The binder covers a patch of the bacterial bleomycin resistance protein where charged loops and parts of helices lie beside hydrophobic strand residues. It is an antibody Fv, made of a heavy and a light variable domain.

Target sequence: MAIIPTVKCSAIARSIAFYTEVLDFEVRREWSDKTDPGFAWLIRAGDVLHLSSHSGDGVFGQAVVVEVTGIDALFETFLSRGLKTPASPDSPVHEGPLDQSWGTREFYVDDPDGNTLRFTQR

Starting binder: VH: EVQLVQSGAEVKKPGASVKVSCKASGYTFTDYAMHWVRQAPGQGLEWIGYIKPKNGITTYRRKFQGRVTMTADTSTSTVYMELSSLRSEDTAVYYCARDDRDTFSFDYWGQGTLVTVSS VL: DVQVTQSPSSLSASVGDRVTITCRSSQSVTVIDDFNFLSWYLHKPGKAPQLLIYEASKRASGVPDRFSGSGSGTDFTLTISSLQPEDFATYYCQQRLYRPYTFGQGTKVEIK

Predicted structure:
């Protein structure tokens, strides 16, 4: 039994493409819509994430933690797939994995709508 | 009608490279990922990795990282797998297999390519 | 890596026999209640592997109904209800949820 986050998107097809082409998610096409307003089931390893473009399904700017292993190799893989990192000095954790003072190694990815996935290695 | 036709058998020496081809027909080439799987003599099946022909995205099993390169040529509907720094334990039959994203299974396979690495 | 273990490694059987092969994964390959990332393949020497069962229990197109699959989580079964001469082969299960995708070691079904 699991808690499944629902992430708001403005264009379901664009968000599906980003998550599946860059971030290693796969879409359960049988349970997912191709047009807006719509809902999608994304799977990454054994975990599920929902996307929704329905107006009542949350707000943009959510954060979701994704626990991973091999975080440095994973980041390099995402870069090779076209992940863009901001050139902002105010967010080094968006530029690649960093050790945090609380004991994890993390990097952050913003999706096309400004939601943040926090890839975290313990 | 879906067919995956692989290149012929290869004999190589240790340290060399081999490039195996897999030509697809009977479906829209860019809609499906292509996986590579090998079977060494007397062994089971071992997944190597995949390529998505639409955009060239690859994922490789860690033990092959740095030695394997997969490419796709959409103009000929052909996927290639190149394995470098060959060792005797790389002797195997290499298969390409189409990944069906609706069933999450390998629904069509090539006939296999025997690669023999011997001194 | 997710380990996938088949049992038995080999068996001898006669035409008409009921054959059962089991597959156990080291962690669940079922997402939510019923989405099973487990497939079964048949492989004969000199031929390409052939998909038999996907999603643990669904027969691929053209596969005879004597082949059936069941199970969820970590434990799965392939059953051949009445073995035919063309069924003597090696059978593999595969999980495709966690990379690297892994196959069982195979079960060789031989004629008695």
């Amino acid at each position: 039994m699991a808690i499944i986050p629902t992430v708001k998107c403005s264009a379901i097809a664009r968000s599906i493409a980003f998550y599946t082409e860059v971030l290693d998610f796969e879409v359960r096409r049988e349970w997912s819509d191709k047009t807006d307003p719509g809902f999608a089931w994304l799977i990454r390893a054994g975990d599920v994430l929902h996307l929704s473009s329905h107006s009542g399904d949350g707000v943009f700017g959510q954060a979701v933690v994704v626990e991973v292993t091999g975080i440095d190799a994973l980041f390099e893989t995402f870069l090779s797939r076209g992940l863009k990192t901001p050139a902002s000095p105010d967010s080094p954790v968006h530029e690649g994995p960093l050790d945090q003072s609380w004991g994890t190694r993390e990097f952050y990815v913003d999706d096309p709508d400004g939601n943040t996935l926090r890839f975290t290695q313990r | 009608e879906v067919q995956l036709v692989q290149s012929g058998a290869e004999v190589k020496k240790p340290g060399a490279s081999v490039k195996v081809s897999c030509k697809a027909s009977g479906y829209t080439f860019t809609d499906y990922a292509m996986h590579w799987v090998r079977q060494a003599p007397g062994q089971g099946l071992e997944w190597i990795g995949y390529i998505k022909p639409k955009n060239g995205i690859t994922t490789y099993r860690r033990k092959f990282q740095g030695r394997v390169t997969m490419t796709a040529d959409t103009s000929t509907s052909t996927v290639y797998m190149e394995l470098s720094s060959l060792r005797s334990e790389d002797t195997a039959v290499y298969y390409c297999a189409r990944d069906d994203r609706d069933t999450f299974s390998f629904d069509y396979w090539g006939q296999g390519t025997l690669v023999t690495v011997s001194s | 890596d997710v380990q996938v273990t088949q049992s038995p490694s080999s068996l001898s059987a006669s035409v008409g026999d009921r054959v059962t092969i089991t597959c156990r994964s080291s962690q669940s390959v079922t997402v939510i209640d019923d989405f099973n990332f487990l497939s079964w393949y048949l492989h004969k020497p000199g031929k390409a592997p052939q998909l038999l069962i996907y999603e643990a229990s669904k027969r691929a197109s053209g596969v005879p109904d004597r082949f059936s699959g069941s199970g969820s989580g970590t434990d799965f079964t392939l059953t051949i209800s009445s073995l035919q001469p063309e069924d003597f082969a090696t059978y593999y299960c595969q999980q495709r949820l966690y990379r690297p995708y892994t196959f069982g070691q195979g079960t060789k079904v031989e004629i008695k």

Binder residues carry H: or L: for their chain and are numbered sequentially along it; residues without a prefix belong to the target. Every structure and every effect on binding here is a computational prediction, not a measurement. Each design makes one replacement in the template, the best binder so far.

## Design 1

Q: How would binding to the target shift if the binder took on H:T58E?

A: It would likely weaken. This CDR-H2 position only grazes Arg81, as threonine or glutamate. Elsewhere, L:Phe35 loses its contact with Ile43 and L:Arg99 moves away from Arg81. The local contacts do not explain the decline, and threonine stays.

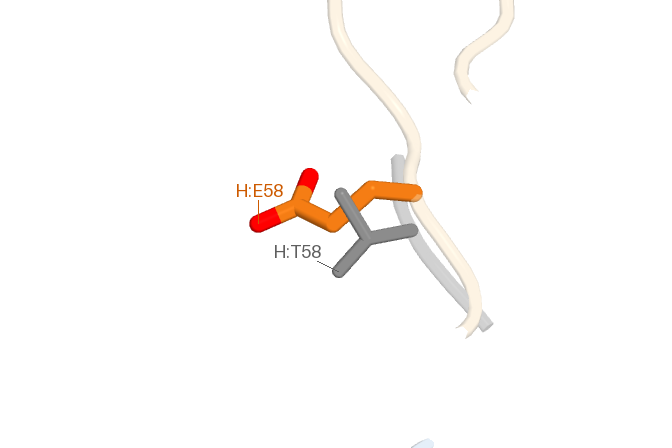
H:T58E, with no target residue near enough to draw; close-ups show old side chains gray, new ones orange and target residues blue. Only one of the repeated predictions is pictured each time, with dashes for its possible hydrogen bonds; the text goes by what most predictions agree on, which may be fewer bonds.

## Design 2

Q: The L:R99K variant and the template are predicted to bind about equally. True or false?

A: False; the variant is predicted to bind better and becomes the template. In CDR-L3, arginine rests against Asp24 and forms a salt bridge with it, but also lies near the positive Arg81. Lysine keeps only the bridge, so reduced repulsion may explain the gain.

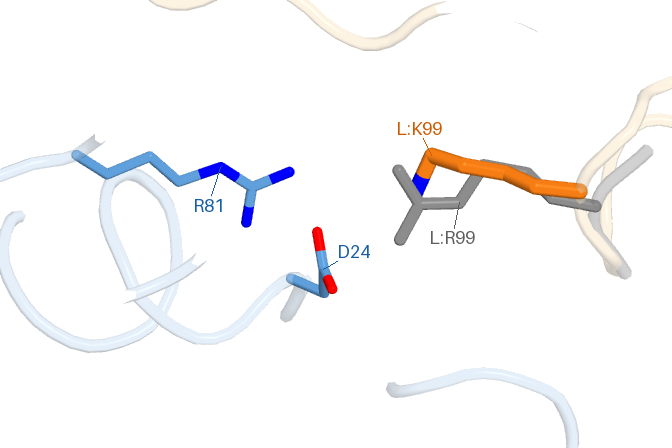
L:R99K with Asp24 and Arg81.

## Design 3

Q: What consequence does L:F37R have for binding?

A: Predicted binding becomes much weaker. L:Phe37 in CDR-L1 lies against Ile43, and with arginine the binder cannot be placed reliably. A charge probably suits this hydrophobic contact poorly.

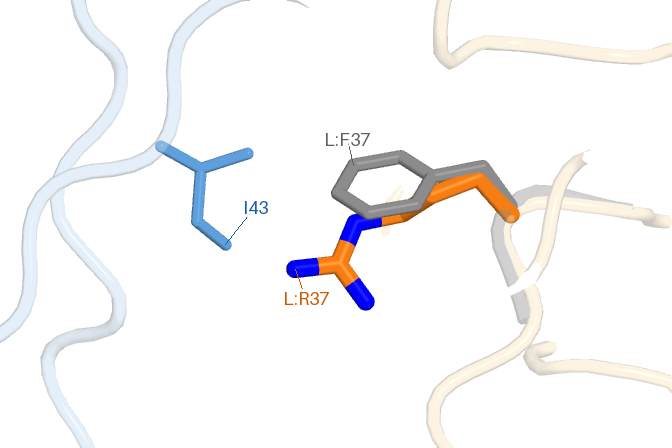
L:F37R laid onto the template's pose, beside Ile43.

## Design 4

Q: How would binding shift if the binder took on H:F104G?

A: It would likely weaken sharply. The ring of H:Phe104 in CDR-H3 presses against Glu26. Glycine removes the side chain and may loosen the loop, and no dependable model of the complex emerges.

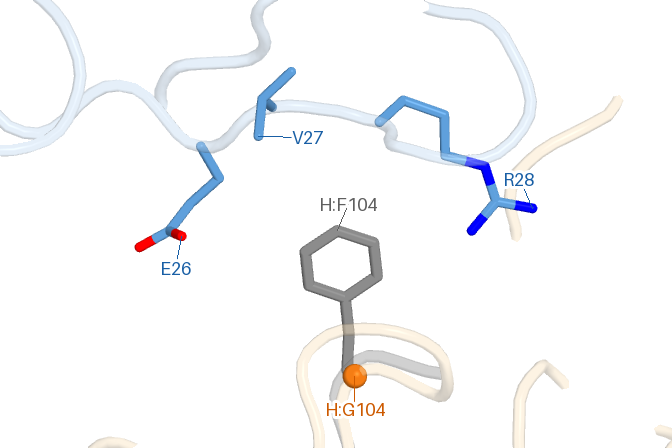
H:F104G with Glu26, Val27 and Arg28.

## Design 5

Q: The H:F104R variant is expected to bind about as well as the template. True or false?

A: False; it is expected to bind far worse. Arginine restores bulk and could in principle pair with Glu26, yet the binder's placement is uncertain. Size alone seems unable to stand in for the ring.

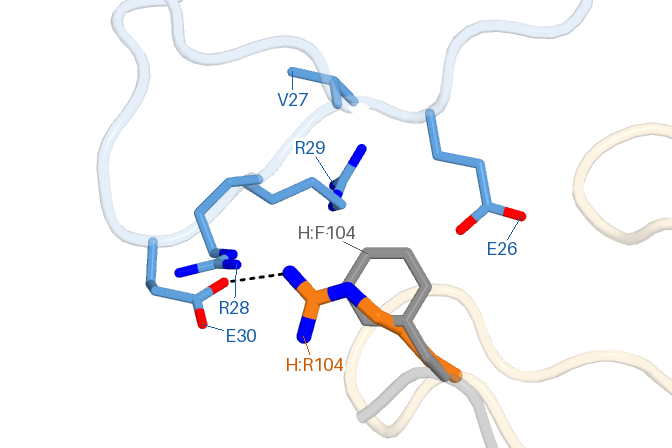
H:F104R with the target stretch from Glu26 to Glu30.

## Design 6

Q: What does L:F35M do to binding?

A: Predicted binding becomes stronger, making this the template. Methionine keeps the CDR-L1 phenylalanine's contacts with Arg28 and Ile43 and also reaches Trp31. Other contacts appear too: H:Phe104 with Arg28, L:Ile32 with Trp41, and L:Asp34 with Trp31. A flexible hydrophobic side chain may let the loop settle closer to the tryptophans.

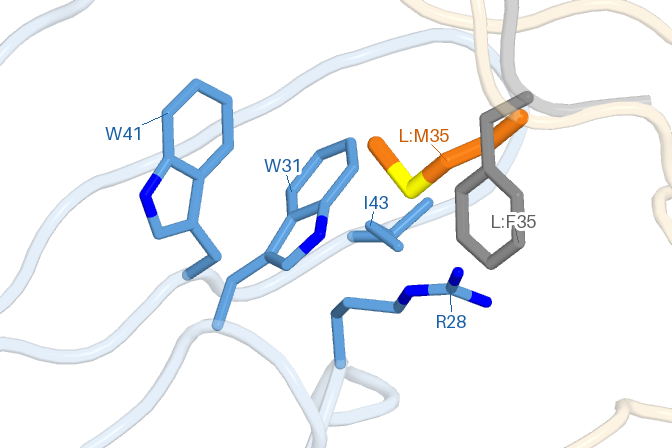
L:F35M with Arg28, Trp31, Trp41 and Ile43.

## Design 7

Q: How would binding shift with L:I32V?

A: It would probably not shift. Both branched side chains touch Trp41 from CDR-L1, so isoleucine's extra carbon appears dispensable. The template keeps isoleucine.

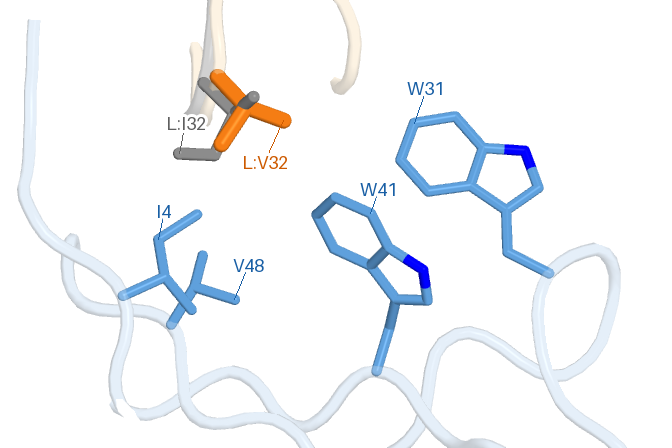
L:I32V with Ile4, Trp31, Trp41 and Val48.

## Design 8

Q: H:D102K leaves predicted binding about the same. True or false?

A: False; predicted binding is far worse. H:Asp102 in CDR-H3 forms a salt bridge with Arg29 in the starting binder, though it now only brushes Arg28 and Arg29. Lysine leaves the complex without a trustworthy arrangement, plausibly because those arginines repel it.

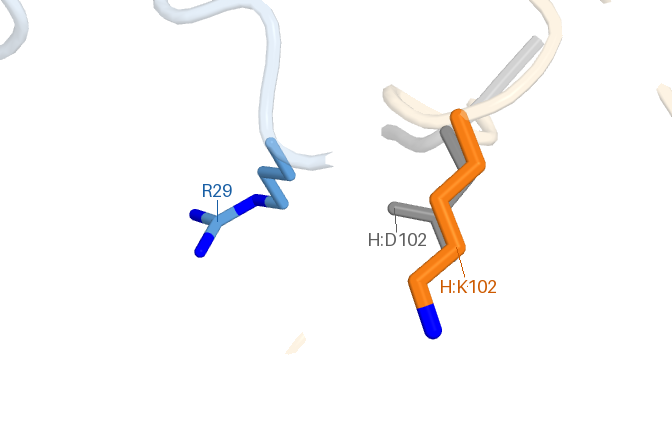
H:D102K laid onto the template's pose, beside Arg29.

## Design 9

Q: What consequence does H:Y50W have for binding?

A: Essentially none is predicted, so tyrosine stays. In CDR-H2, tyrosine skims Arg81, whereas tryptophan skims Glu26. H:Phe104 gains contact with Ile43, but L:Glu55 nears the like-charged Glu30, H:Thr59 loses its hydrogen bond to Arg81, and L:Lys99 loses its bridge to Asp24. These changes may offset one another.

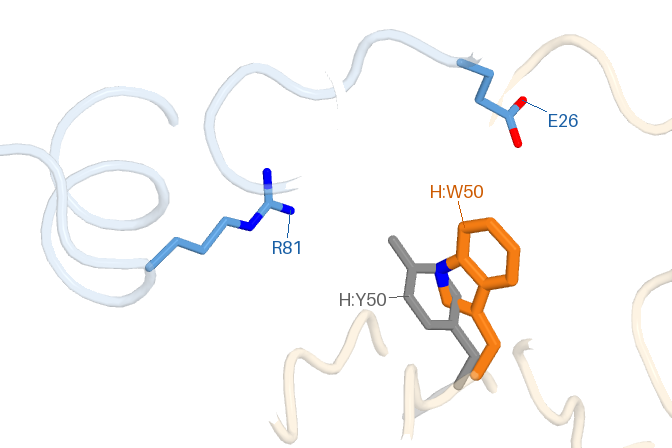
H:Y50W with Glu26 and Arg81.

## Design 10

Q: How would binding shift if the binder took on L:V31G?

A: It would likely weaken greatly. L:Val31 in CDR-L1 sits against Gly46, and without its side chain the binder finds no convincing position. Lost packing, a floppier loop or both could be responsible.

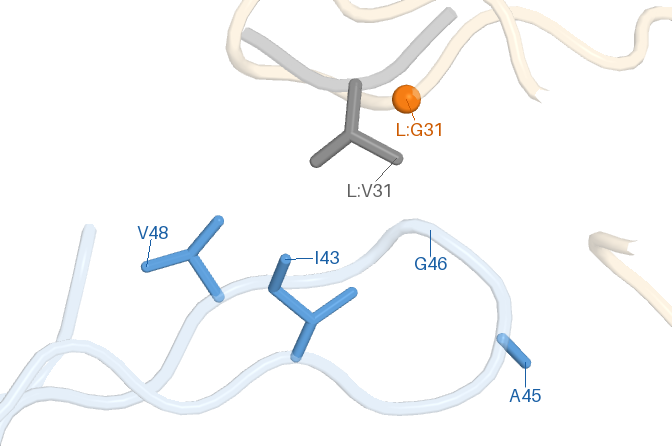
L:V31G with Ile43, Ala45, Gly46 and Val48.

## Design 11

Q: The H:D102S variant and the template are modelled to bind about equally. True or false?

A: False; the variant is modelled to bind worse. Aspartate lightly touches Arg28 and Arg29, serine only Arg28, and L:Glu55 comes close to the negative Glu30. Since a neutral residue costs less than lysine does, the arginines seem to favor negative charge here even without tight contact.

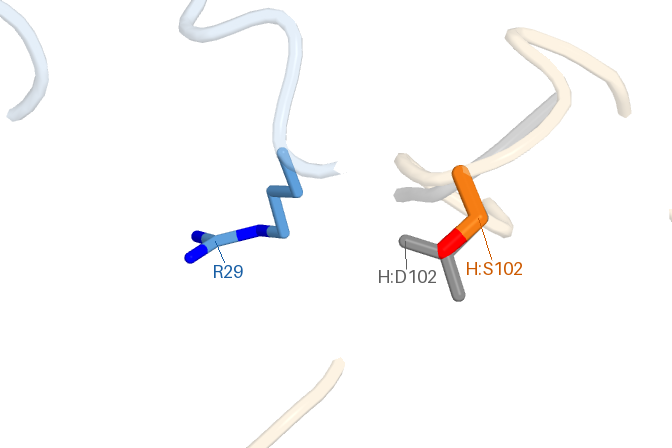
H:D102S with Arg29.

## Design 12

Q: What does L:R96H do to binding?

A: Computed binding becomes much weaker. L:Arg96 in CDR-L3 forms a salt bridge with Glu26. Histidine, shorter and mostly uncharged, probably cannot sustain it, and the binding mode becomes unclear.

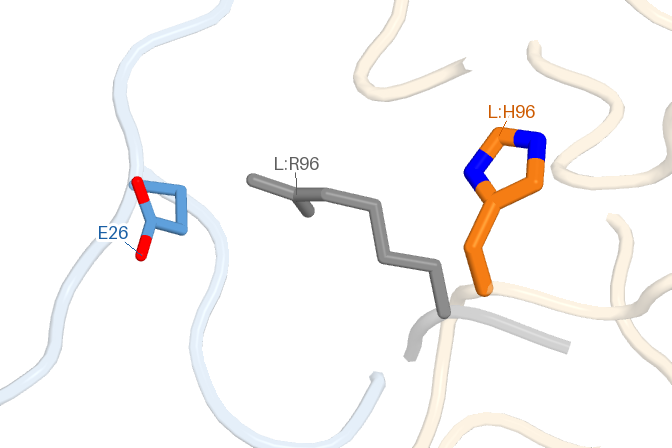
L:R96H with Glu26.

## Design 13

Q: How would binding shift with L:D34Q?

A: It would probably stay level, and the template keeps aspartate. Either side chain leans on Trp31 from CDR-L1, suggesting that this contact does not need a charge.

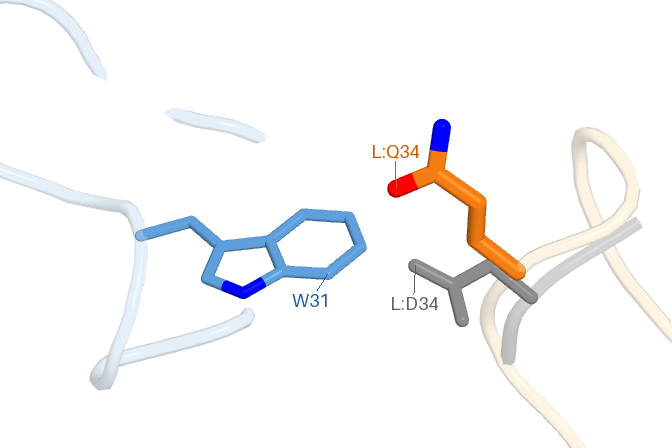
L:D34Q with Trp31.

## Design 14

Q: The L:L97D variant should bind about as well as the template in the predictions. True or false?

A: False; it is predicted to bind far worse. Leucine in CDR-L3 nestles against Ala45. Aspartate instead makes a hydrogen bond to the Gly46 backbone, while L:Asp34 loses contact with Trp31. The new bond probably cannot repay the lost packing and the cost of drawing a charge out of water.

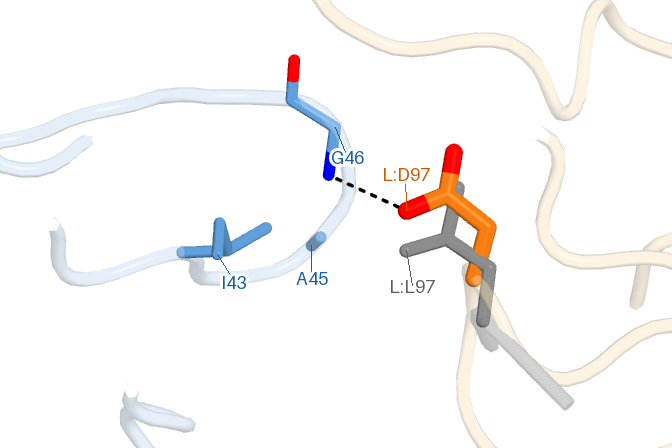
L:L97D with Ile43, Ala45 and Gly46.

## Design 15

Q: What consequence does H:F104D have for binding?

A: Predicted binding becomes far weaker. H:Phe104 now rests on Arg28, which aspartate might attract, but no credible complex results. Together with glycine and arginine, this suggests that the position needs a large nonpolar surface despite its charged neighbors.

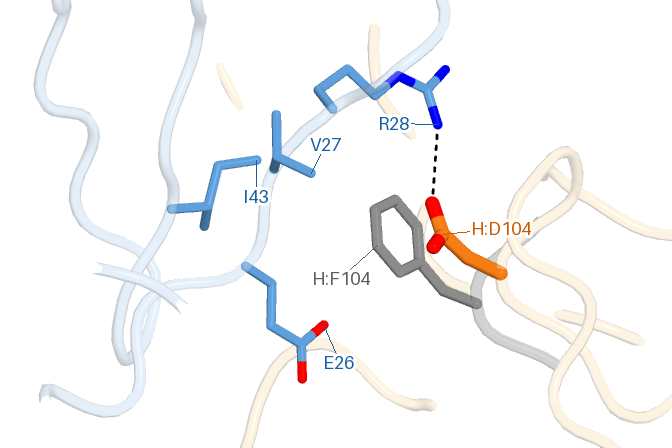
H:F104D with Glu26, Val27, Arg28 and Ile43.

## Design 16

Q: How would binding shift if the binder took on H:K52L?

A: It would probably strengthen, and the replacement is kept. Lysine in CDR-H2 donates a hydrogen bond to the Thr20 backbone. Leucine instead lies against Glu21, a contact that H:Ile57 gives up. Meanwhile H:Thr59 packs against Arg81 and L:Tyr101 gains a hydrogen bond to Glu26, so the benefit may come from better seating across the interface.

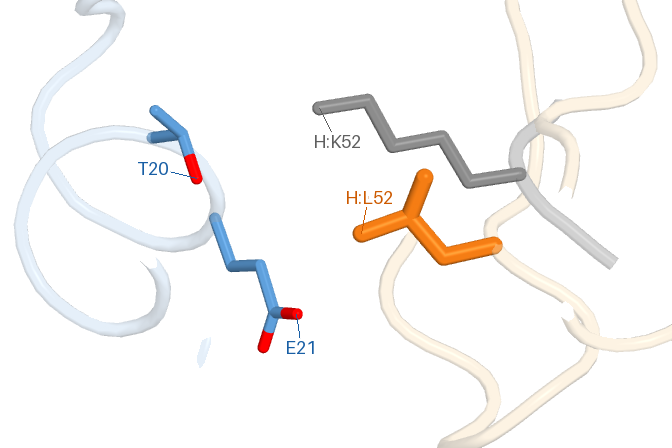
H:K52L with Thr20 and Glu21.

## The resulting binder

The best design is Design 16, which carries L:R99K + L:F35M + H:K52L. It is predicted to bind far better than the starting binder, with a confidently modelled interface.

Final sequence: VH: EVQLVQSGAEVKKPGASVKVSCKASGYTFTDYAMHWVRQAPGQGLEWIGYILPKNGITTYRRKFQGRVTMTADTSTSTVYMELSSLRSEDTAVYYCARDDRDTFSFDYWGQGTLVTVSS VL: DVQVTQSPSSLSASVGDRVTITCRSSQSVTVIDDMNFLSWYLHKPGKAPQLLIYEASKRASGVPDRFSGSGSGTDFTLTISSLQPEDFATYYCQQRLYKPYTFGQGTKVEIK

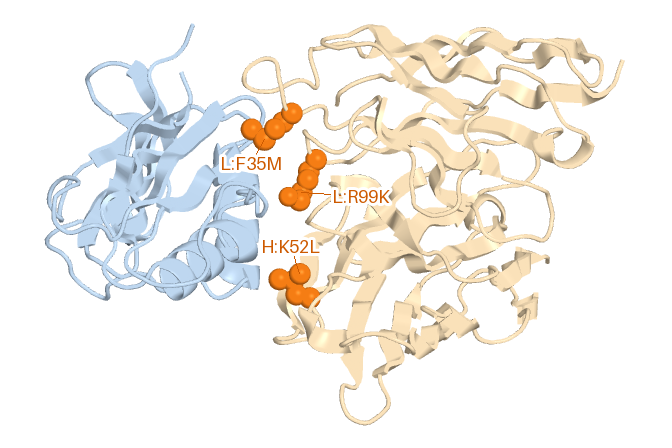
The final complex, with the target pale blue, the binder pale orange and the side chains of L:R99K + L:F35M + H:K52L as orange spheres.

## What this target wants

The predictions favor hydrophobic light-chain side chains over Trp31, Trp41, Ile43, Ala45 and Gly46. L:Val31, L:Phe37 and L:Leu97 appear central, and methionine is preferred to phenylalanine at L:35. There is some freedom nearby, since L:32 accepts valine and L:34 glutamine.

Along the target's charged loop, they favor complementary charges: arginine at L:96 for Glu26, lysine at L:99 for Asp24, and aspartate at H:102 near Arg28 and Arg29. Charged target residues also offer surfaces to pack against, as Arg28 does for phenylalanine at H:104 and Glu21 does for leucine at H:52.

The predictions argue against glycine at L:31 or H:104, histidine at L:96, glutamate at H:58 and losing the negative charge at H:102. They also disfavor every charged replacement tried at L:37, L:97 and H:104, even where an opposite charge lies close by.